# Designing an antibody against a Thorarchaeota DUF1922 protein

The target is a DUF1922 domain-containing protein from a Thorarchaeota archaeon: MSETRGMIRVYRCSRCHNVGYSRVGEKSDDSMCSLCSATISHSPSAIYVETPEEAQQRMRAMVMRGEFDKPGVKRGLGVKRRVYNIVLSLVETNRGRPVTREQVMQECDDAKIANEKANNFLSQLEDEGLLISDEGLLTVAGGGTA

The starting binder is an antibody Fv: VH: QVQLQQSRAELARPGASVKMSCKASGYTFTKYSMQWVKQRPGQALEWIGYIFPDDGSTKNNQKFKDKATLTADKSSSTAYMQLSSLTSDDSAVYYCARLHMGFDYWGQGTTLTVSS VL: DIVLTQSPAILSVTPGDSVSLSCRASQSVLYNLHWYQQRSHESPRLLITYVSYLRSGIPSRFSGNGSGTDFTLNINSVETEDFGMYFCQQLISSPPTFGGGTKLEIK

Modelled complex:
């Protein structure tokens, strides 16, 4: 087991927009963007995890959010974004706890997302590490709220 | 529509200096860094450095520390790169590119030929 | 500096073939790995950001996967306009670095 030296901050740099991470001892510590050296301080959007593996998953989620928010999203990505947001919303309503695939599929159906598309996008999101599935339960990667 | 328009091809003698330009349009010039990249014929891409046009701050690859000087003019939305003390190794195509989740827009390149 | 090693250096294929191009990093770049296409006499073009996200206007026959140190660009059913150079790039740390490229050429 590698020694933990505090926590890992996952951030989107406000200067160069790069998504990265850095190790910090506590949230009040400053760190530096690994690409442009801008000071990275704590902000509400920063995410803190204990392991590099968790950092990877939260980094992917942070990138996915940025892509989904762009105007003129590619065909198909709008529905994929809606499926992801449905899972996120259901998890948040469930006090951060995982939800069943059946609940997700019903919400997708209510949102007029075809069953086949919903299943395909859930599988894609899982393969990309943005959703976590265990014994029929789904949650978002790094799914804690700050 | 984002566009990066680079200056014309340059021919220079060894020991001279050249200054090439990259004019940006279609976005807010001061919100993104401008990157510079070198490519010798048939070779890979090398990162030279960047400039943040809003305050003029720069960072160069150590390989280009004394070779390349990066500047920008906010009023004309133009980034500049000056290459000094030219040698034949500086013969290459030079690109400017915007950084936003990758180098998402590139100029067409400026070819520099250094010959005696 | 993070070294990106691309293989193969040259890939000769017939239109319609499906191919995979490899990029290996000397240390983890997490998901901060990007792919560019450069056709003959053109500037590079961003194909994919953060491993797997296709840029607007890029055909769906392009896809990417991988994490950490090992990454793959896939081209399903190569078309004639796909021939050229492909470069990977890491943006996790300064200096940004590119792979040496894979030349995709007609057999």
């Amino acid at each position: 087991m590698s020694e933990t030296r505090g926590m890992i901050r996952v951030y989107r740099c406000s200067r160069c927009h790069n998504v990265g991470y850095s190790r910090v001892g506590e949230k009040s510590d400053d760190s530096m963007c690994s690409l442009c050296s801008a000071t990275i301080s704590h902000s509400p959007s920063a995410i803190y995890v204990e392991t590099p593996e968790e950092a990877q998953q939260r980094m992917r989620a942070m990138v996915m959010r940025g892509e989904f928010d762009k105007p003129g999203v590619k065909r198909g990505l709008g529905v994929k974004r809606r499926v992801y947001n449905i899972v996120l919303s259901l998890v948040e309503t469930n006090r951060g706890r995982p939800v069943t695939r059946e609940q997700v599929m019903q919400e997708c159906d209510d949102a007029k997302i075809a069953n086949e598309k919903a299943n395909n996008f859930l599988s894609q999101l899982e393969d990309e590490g943005l959703l976590i599935s265990d014994e029929g339960l789904l949650t978002v990667a790094g799914g804690g709220t700050a | 529509q984002v566009q990066l328009q680079q200056s014309r091809a340059e021919l220079a003698r060894p020991g001279a200096s050249v200054k090439m330009s990259c004019k940006a349009s279609g976005y807010t010039f001061t919100k993104y860094s401008m990157q510079w990249v070198k490519q010798r014929p048939g070779q890979a891409l090398e990162w030279i450095g960047y400039i943040f046009p809003d305050d003029g701050s720069t960072k160069n690859n150590q390989k280009f520390k004394d070779k390349a000087t990066l500047t920008a003019d906010k009023s004309s939305s133009t980034a500049y790169m000056q290459l000094s003390s030219l040698t034949s190794d500086d013969s290459a195509v030079y690109y400017c590119a915007r950084l936003h989740m990758g180098f998402d827009y590139w100029g067409q390149g400026t070819t520099l030929t250094v010959s005696s | 500096d993070i070294v990106l090693t691309q293989s193969p250096a040259i890939l000769s294929v017939t239109p319609g073939d499906s191919v995979s191009l490899s990029c290996r990093a000397s240390q983890s770049v997490l998901y901060n790995l990007h792919w560019y296409q450069q056709r003959s006499h053109e500037s590079p073009r961003l194909l994919i950001t953060y491993v797997s996200y296709l840029r607007s206007g890029i055909p769906s026959r392009f896809s990417g996967n991988g994490s950490g140190t090992d990454f793959t660009l896939n081209i399903n059913s190569v078309e004639t306009e796909d021939f050229g150079m492909y470069f990977c790039q890491q943006l996790i740390s300064s200096p940004p670095t590119f792979g040496g490229g894979t030349k995709l050429e007609i057999k």

The site combines a loop-and-strand patch (Arg15 to Tyr21 and Ser34 to Cys36) with a helical face (Gln56 to Met64). Binder residues are marked heavy or light and numbered sequentially along each chain, and unmarked residues belong to the target. All structures and outcomes here are computed predictions, with nothing measured in an assay.

Each candidate modifies the running best, initially the starting binder, and is compared with it.

## The light chain along the helix and strand

Problem: Is isoleucine in place of light Leu30 worth it?

Solution: Not for binding, as no change is expected, and the running best stands. In CDR-L1, leucine rests against Tyr21, Gln56 and Met59. Isoleucine loses Met59 but keeps the others, so a similarly sized hydrophobic side chain seems to serve equally well.

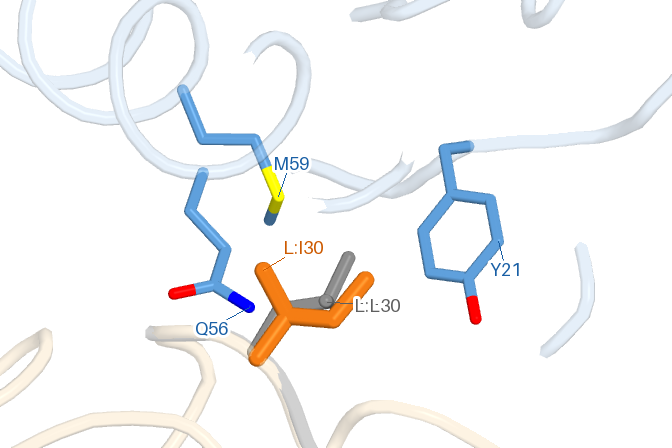
Isoleucine in place of light Leu30 near Tyr21, Gln56 and Met59, with the old side chain gray, the new one orange and target residues blue. Each close-up shows one of several predicted models, with close polar atoms joined by dashes; some don't hold up in repeat predictions, and the text doesn't count them.

Problem: Should phenylalanine in place of light Tyr31, with valine in place of light Leu91, be avoided?

Solution: No, the pair is predicted to boost binding and becomes the running best. Tyrosine lies against Gln56 and Arg60, hydrogen-bonding to the latter. Phenylalanine gives up that bond and settles against Met59, Arg60 and Val63, a largely greasy surface that may suit a plain ring. In CDR-L3, valine keeps leucine's backbone hydrogen bond to Asn18 and its contact with Leu35. Neither replacement can be credited alone.

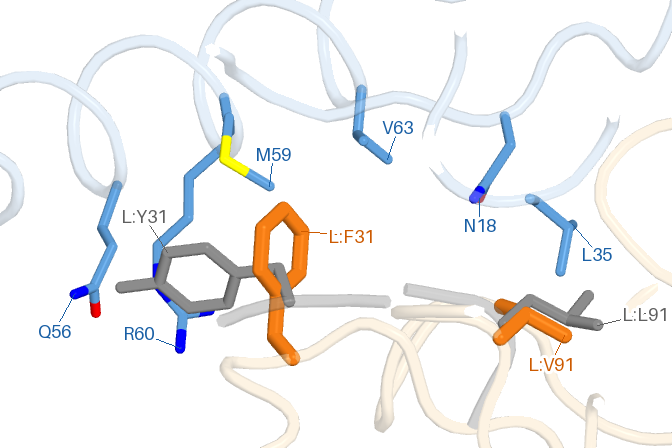
Phenylalanine at light 31 and valine at light 91, with Asn18, Leu35, Met59, Arg60 and Val63.

Problem: How would leucine in place of light Phe31, with arginine in place of light Asn32, change the interaction?

Solution: It is predicted to weaken greatly, and both are discarded. No reliable complex emerges, so the new contacts are unknown. The helix loses its aromatic partner, and long, charged arginine may not fit where asparagine hydrogen-bonds to Asn18 and the Val19 backbone.

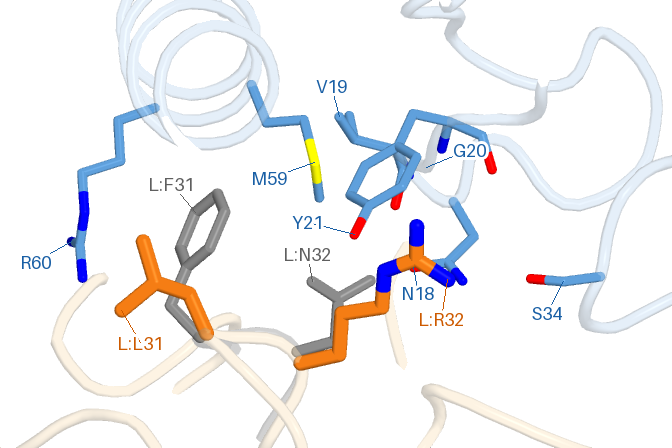
Leucine at light 31 and arginine at light 32, laid onto the earlier pose near Asn18, Val19, Met59 and Arg60.

Problem: What does phenylalanine in place of light Tyr50 do to complex formation?

Solution: Complex formation is predicted to be essentially unaffected, so tyrosine stays. This CDR-L2 residue hydrogen-bonds to Asn18 and the Val19 backbone and touches Val63. Phenylalanine lacks the hydroxyl for those bonds but lies against both valines, which may compensate.

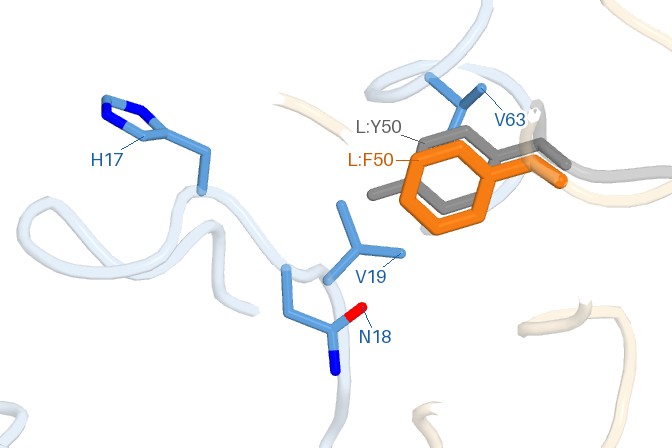
Phenylalanine in place of light Tyr50, with His17, Asn18, Val19 and Val63.

## The cysteine loops and the helical face

Problem: Good or bad for binding: methionine in place of heavy Leu99?

Solution: Neither, by prediction, and leucine is retained. From CDR-H3, leucine presses against Cys16, whereas flexible methionine only brushes Cys16, His17, Asn18 and Leu35. Spreading the contact thinly appears to add nothing.

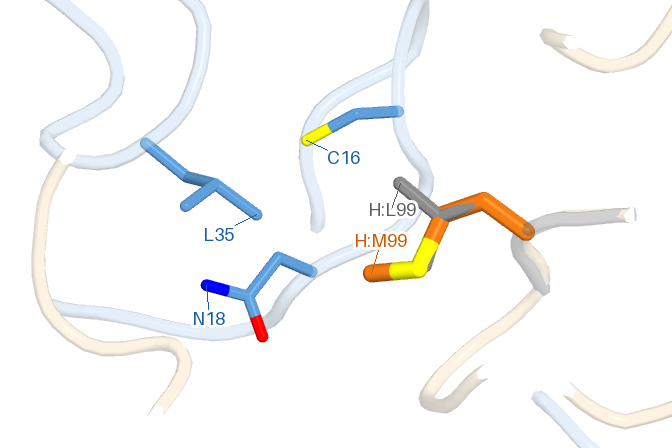
Methionine in place of heavy Leu99, with Cys16, Asn18 and Leu35.

Problem: Should we expect a boost from histidine in place of heavy Tyr32, leucine in place of heavy Ser33 and leucine in place of light Tyr53?

Solution: Yes, a boost is predicted, and this candidate becomes the running best. In CDR-H1, histidine only grazes His17, which tyrosine leaned on. Leucine, however, reaches Arg15 and Cys36 where serine had no lasting contact, plausibly filling a gap. Light Leu53 keeps tyrosine's contact with Met64 but loses Val63. As the binder repositions, Arg15 exchanges a salt bridge with heavy Asp55 for a hydrogen bond with heavy Tyr50. The gain belongs to the whole set.

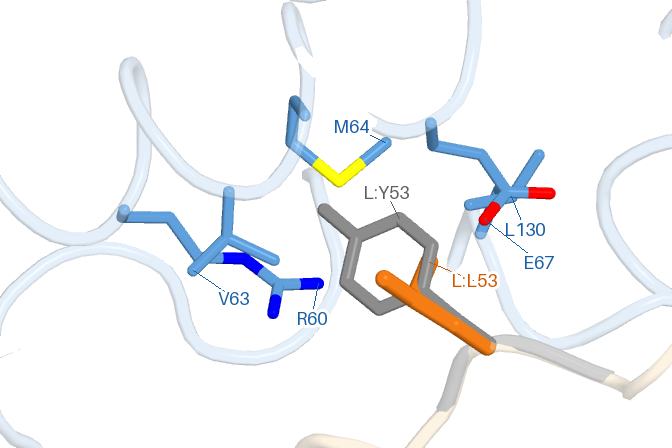
Leucine in place of light Tyr53, with Arg60, Val63, Met64 and Glu67.

Problem: Is it worth putting serine in place of heavy Leu33, aspartate in place of light Phe31 and arginine in place of light Val91?

Solution: Probably not, since predicted binding falls sharply, and none is kept. The complex cannot be modelled with confidence. Serine is probably too short to reach Arg15 and Cys36, and the other replacements bring charges to spots beside hydrophobic Met59, Val63 and Leu35. Any of these could contribute.

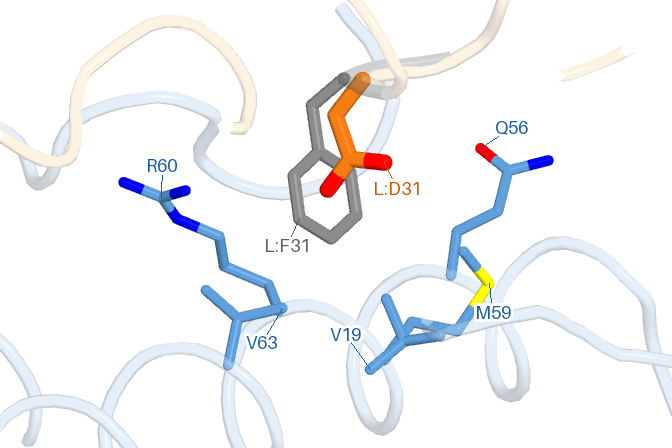
Aspartate in place of light Phe31, laid onto the earlier pose near Val19, Met59, Arg60 and Val63.

Problem: On the present running best, should phenylalanine in place of light Tyr50 be avoided?

Solution: No, here it improves predicted binding and is carried forward. The hydrogen bonds to Asn18 and Val19 again disappear, while the ring stays against Val19 and Val63. This time the binder shifts and light Phe31 also reaches Val19. The hydroxyl looks dispensable in both backgrounds, but whether removing it helps seems to depend on the surrounding residues.

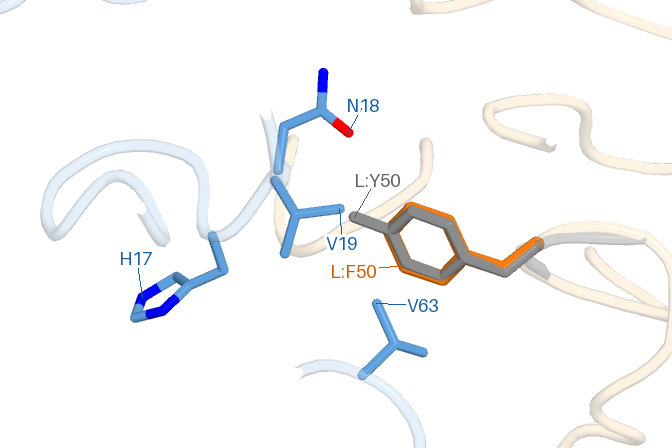
Phenylalanine in place of light Tyr50, beside His17, Asn18, Val19 and Val63.

Problem: How would serine in place of light Leu30, with glutamine in place of light Leu53, change the interaction?

Solution: It is predicted to weaken, so both leucines remain. Serine only skims Gln56 and Met59, which leucine covered, and glutamine touches Val63 instead of Met64. Polar side chains probably cover the helix's methionines less well, though the two effects cannot be separated.

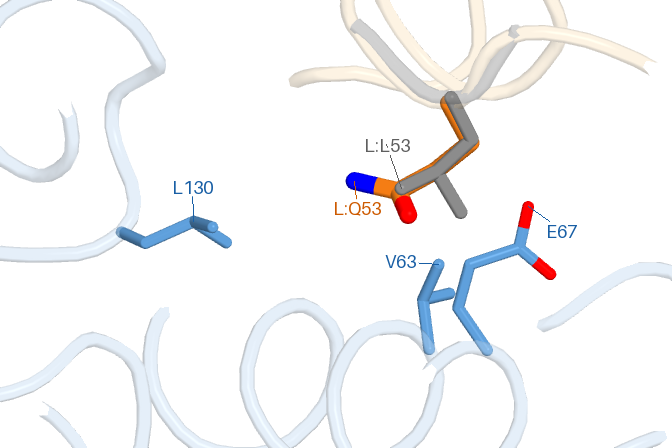
Glutamine in place of light Leu53, with Val63, Glu67 and Leu130.

## Around Asn18, Ser34 and Leu35

Problem: What happens to complex formation with glutamate in place of heavy Leu33, phenylalanine in place of light Val91 and arginine in place of light Ile92?

Solution: It is predicted to be strongly disfavoured, and the candidate is dropped. With no trustworthy pose, explanations are tentative. Glutamate might pair with Arg15 but removes leucine's nonpolar contact with Cys36. Phenylalanine may crowd Leu35, and arginine adds charge where the isoleucine backbone hydrogen-bonds to Ser34.

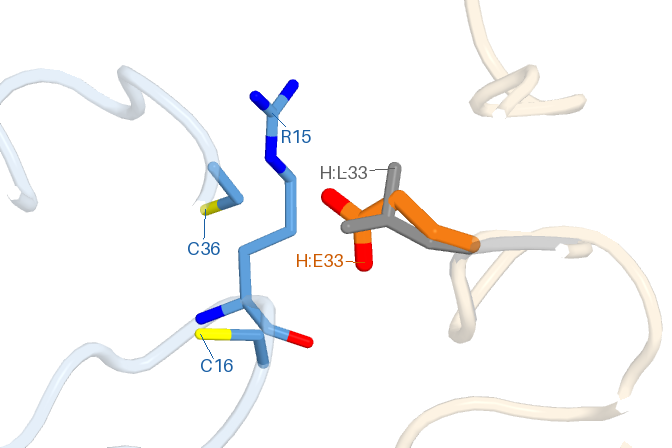
Glutamate in place of heavy Leu33, laid onto the earlier pose near Arg15, Cys16 and Cys36.

Problem: Good or bad for binding: tyrosine in place of light Ser93?

Solution: Bad, according to the prediction, so serine stays. This CDR-L3 serine lightly touches Ser34 and Leu35, and tyrosine just grazes Ser34. The ring finds no substantial new partner, but such faint contacts do not explain the decline.

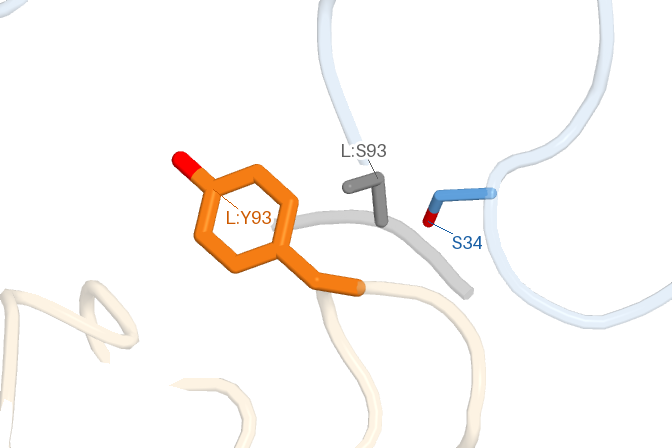
Tyrosine in place of light Ser93, beside Ser34.

Problem: Should we expect a boost from threonine in place of light Asn32, with threonine in place of light Ser52?

Solution: No, expect a steep decline, and neither is adopted. Light Thr32 loses asparagine's hydrogen bonds to Asn18 and the Val19 backbone, probably because it lacks the amide's reach. Light Thr52 only brushes Arg60, where serine had no steady contact. Heavy Met101 also loses its hold on Cys16 and His17. The missing amide is the likelier cause, although it is not tested alone.

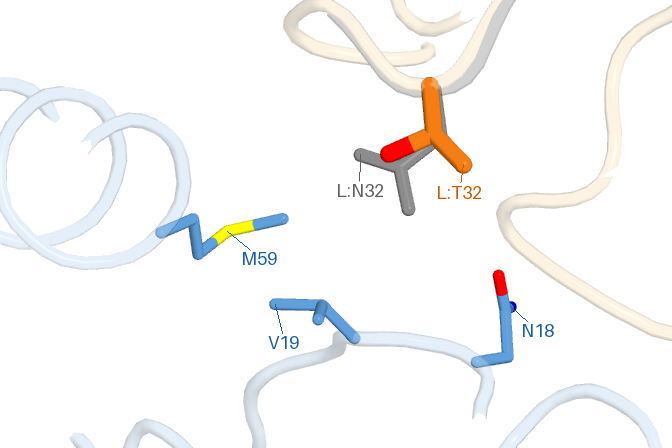
Threonine in place of light Asn32, with Asn18, Val19 and Met59.

Problem: Is tyrosine in place of light Leu54, with isoleucine in place of light Val91, worth it?

Solution: Probably not, as a large fall in binding is predicted, and the running best stands. In CDR-L2, tyrosine gains backbone hydrogen bonds with Thr93 and Arg95 and leans on Arg95, where leucine had no steady partner. Isoleucine preserves valine's contacts with Asn18 and Leu35. Yet the binder moves: heavy Leu33 leaves Arg15 and Cys36 for Cys16, which heavy Leu99 loses. That disturbance may outweigh the additions, which include a restored salt bridge from heavy Asp55 to Arg15.

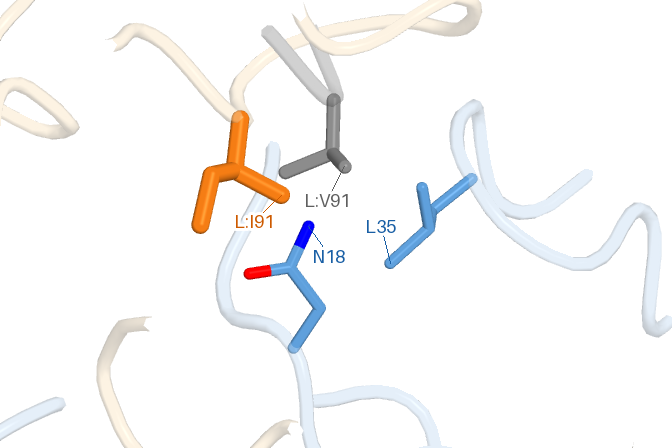
Isoleucine in place of light Val91, with Asn18 and Leu35.

## CDR-H3 and the His17 region

Problem: Should isoleucine in place of heavy His100 be avoided?

Solution: Yes, predicted binding drops heavily, so histidine is kept. Its ring lies against His17, whereas isoleucine contacts Lys70. The binder shifts, again separating heavy Leu33 from Arg15 and Cys36 and heavy Leu99 from Cys16. This lone replacement suggests that the flat, polar ring helps position the heavy chain.

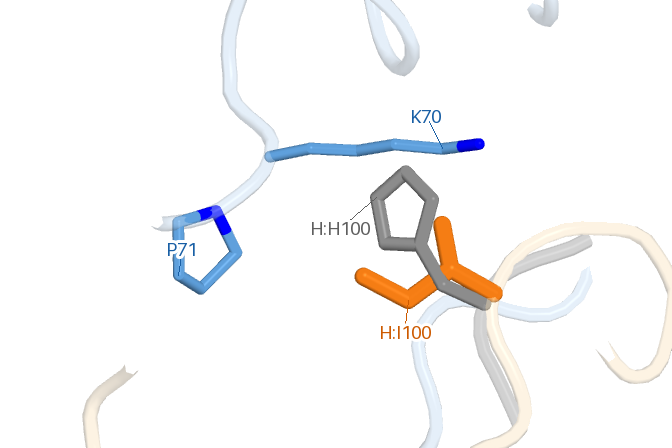
Isoleucine in place of heavy His100, with Lys70 and Pro71.

Problem: How would tryptophan in place of heavy Met101, threonine in place of light Val91 and leucine in place of light Ser94 change the interaction?

Solution: It is predicted to weaken greatly, and the set is rejected. Tryptophan spreads across Arg12, His17, Val63, Gly66 and Glu67 and hydrogen-bonds to the His17 backbone, but methionine's backbone bond to Cys16 is lost. Threonine retains valine's contacts, while leucine trades serine's backbone bond to Ser34 for contact with Leu35. Heavy Leu33 and heavy Leu99 lose their usual partners once more. The added bulk seems unable to repay these losses.

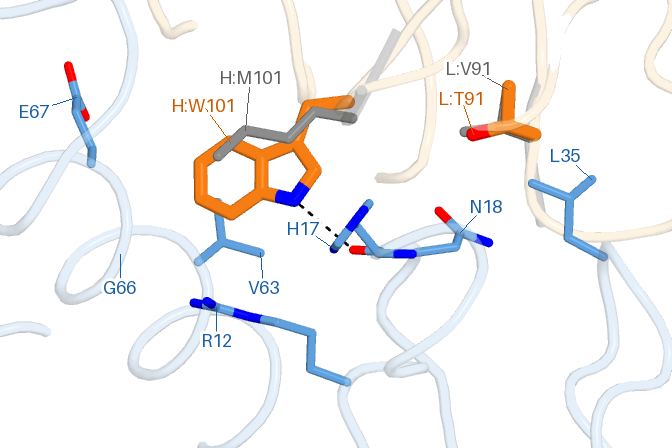
Tryptophan at heavy 101 and threonine at light 91, with Arg12, His17, Asn18, Leu35, Val63 and Glu67.

## What the target wants

The best design overall has this sequence: VH: QVQLQQSRAELARPGASVKMSCKASGYTFTKHLMQWVKQRPGQALEWIGYIFPDDGSTKNNQKFKDKATLTADKSSSTAYMQLSSLTSDDSAVYYCARLHMGFDYWGQGTTLTVSS VL: DIVLTQSPAILSVTPGDSVSLSCRASQSVLFNLHWYQQRSHESPRLLITFVSLLRSGIPSRFSGNGSGTDFTLNINSVETEDFGMYFCQQVISSPPTFGGGTKLEIK

It carries heavy His32 and Leu33 with light Phe31, Phe50, Leu53 and Val91. Its interface is modelled confidently, and it is predicted to bind far better than the start.

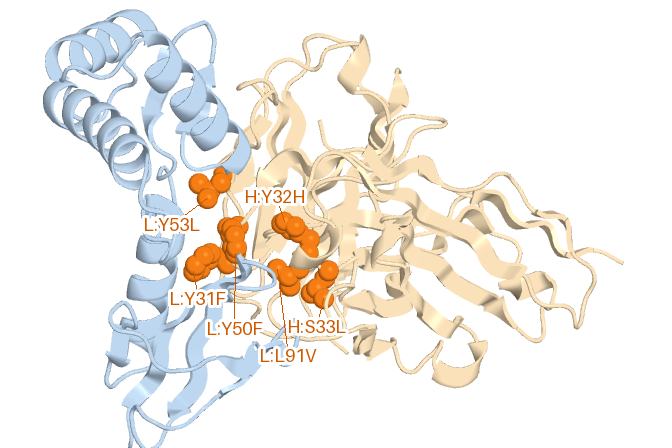
The final complex, with the target pale blue, the binder pale orange and side chains that differ from the start as orange spheres.

Along the helix and Val19, the predictions favour hydrophobic cover: phenylalanine rings at light 31 and 50, flanked by leucines at light 30 and 53. At Asn18 and the Val19 backbone, they favour the amide of light Asn32. Near Leu35 they favour compact light Val91 and Pro96, with the backbone bonds from light 91 to Asn18 and from light 92 and 94 to Ser34 intact.

On the heavy chain, the favoured arrangement sets Leu33, Tyr50 and Phe52 against the target's Arg15 and Cys36. Heavy Leu99, His100 and Met101 hold Cys16 and His17, with the histidine best supported by a single replacement.

The predictions discourage charged or polar substitutes at the hydrophobic positions, though that evidence comes from combined replacements. They also discourage extra bulk in CDR-L3 and new contacts that come at the cost of the heavy chain's fit against the cysteine loops.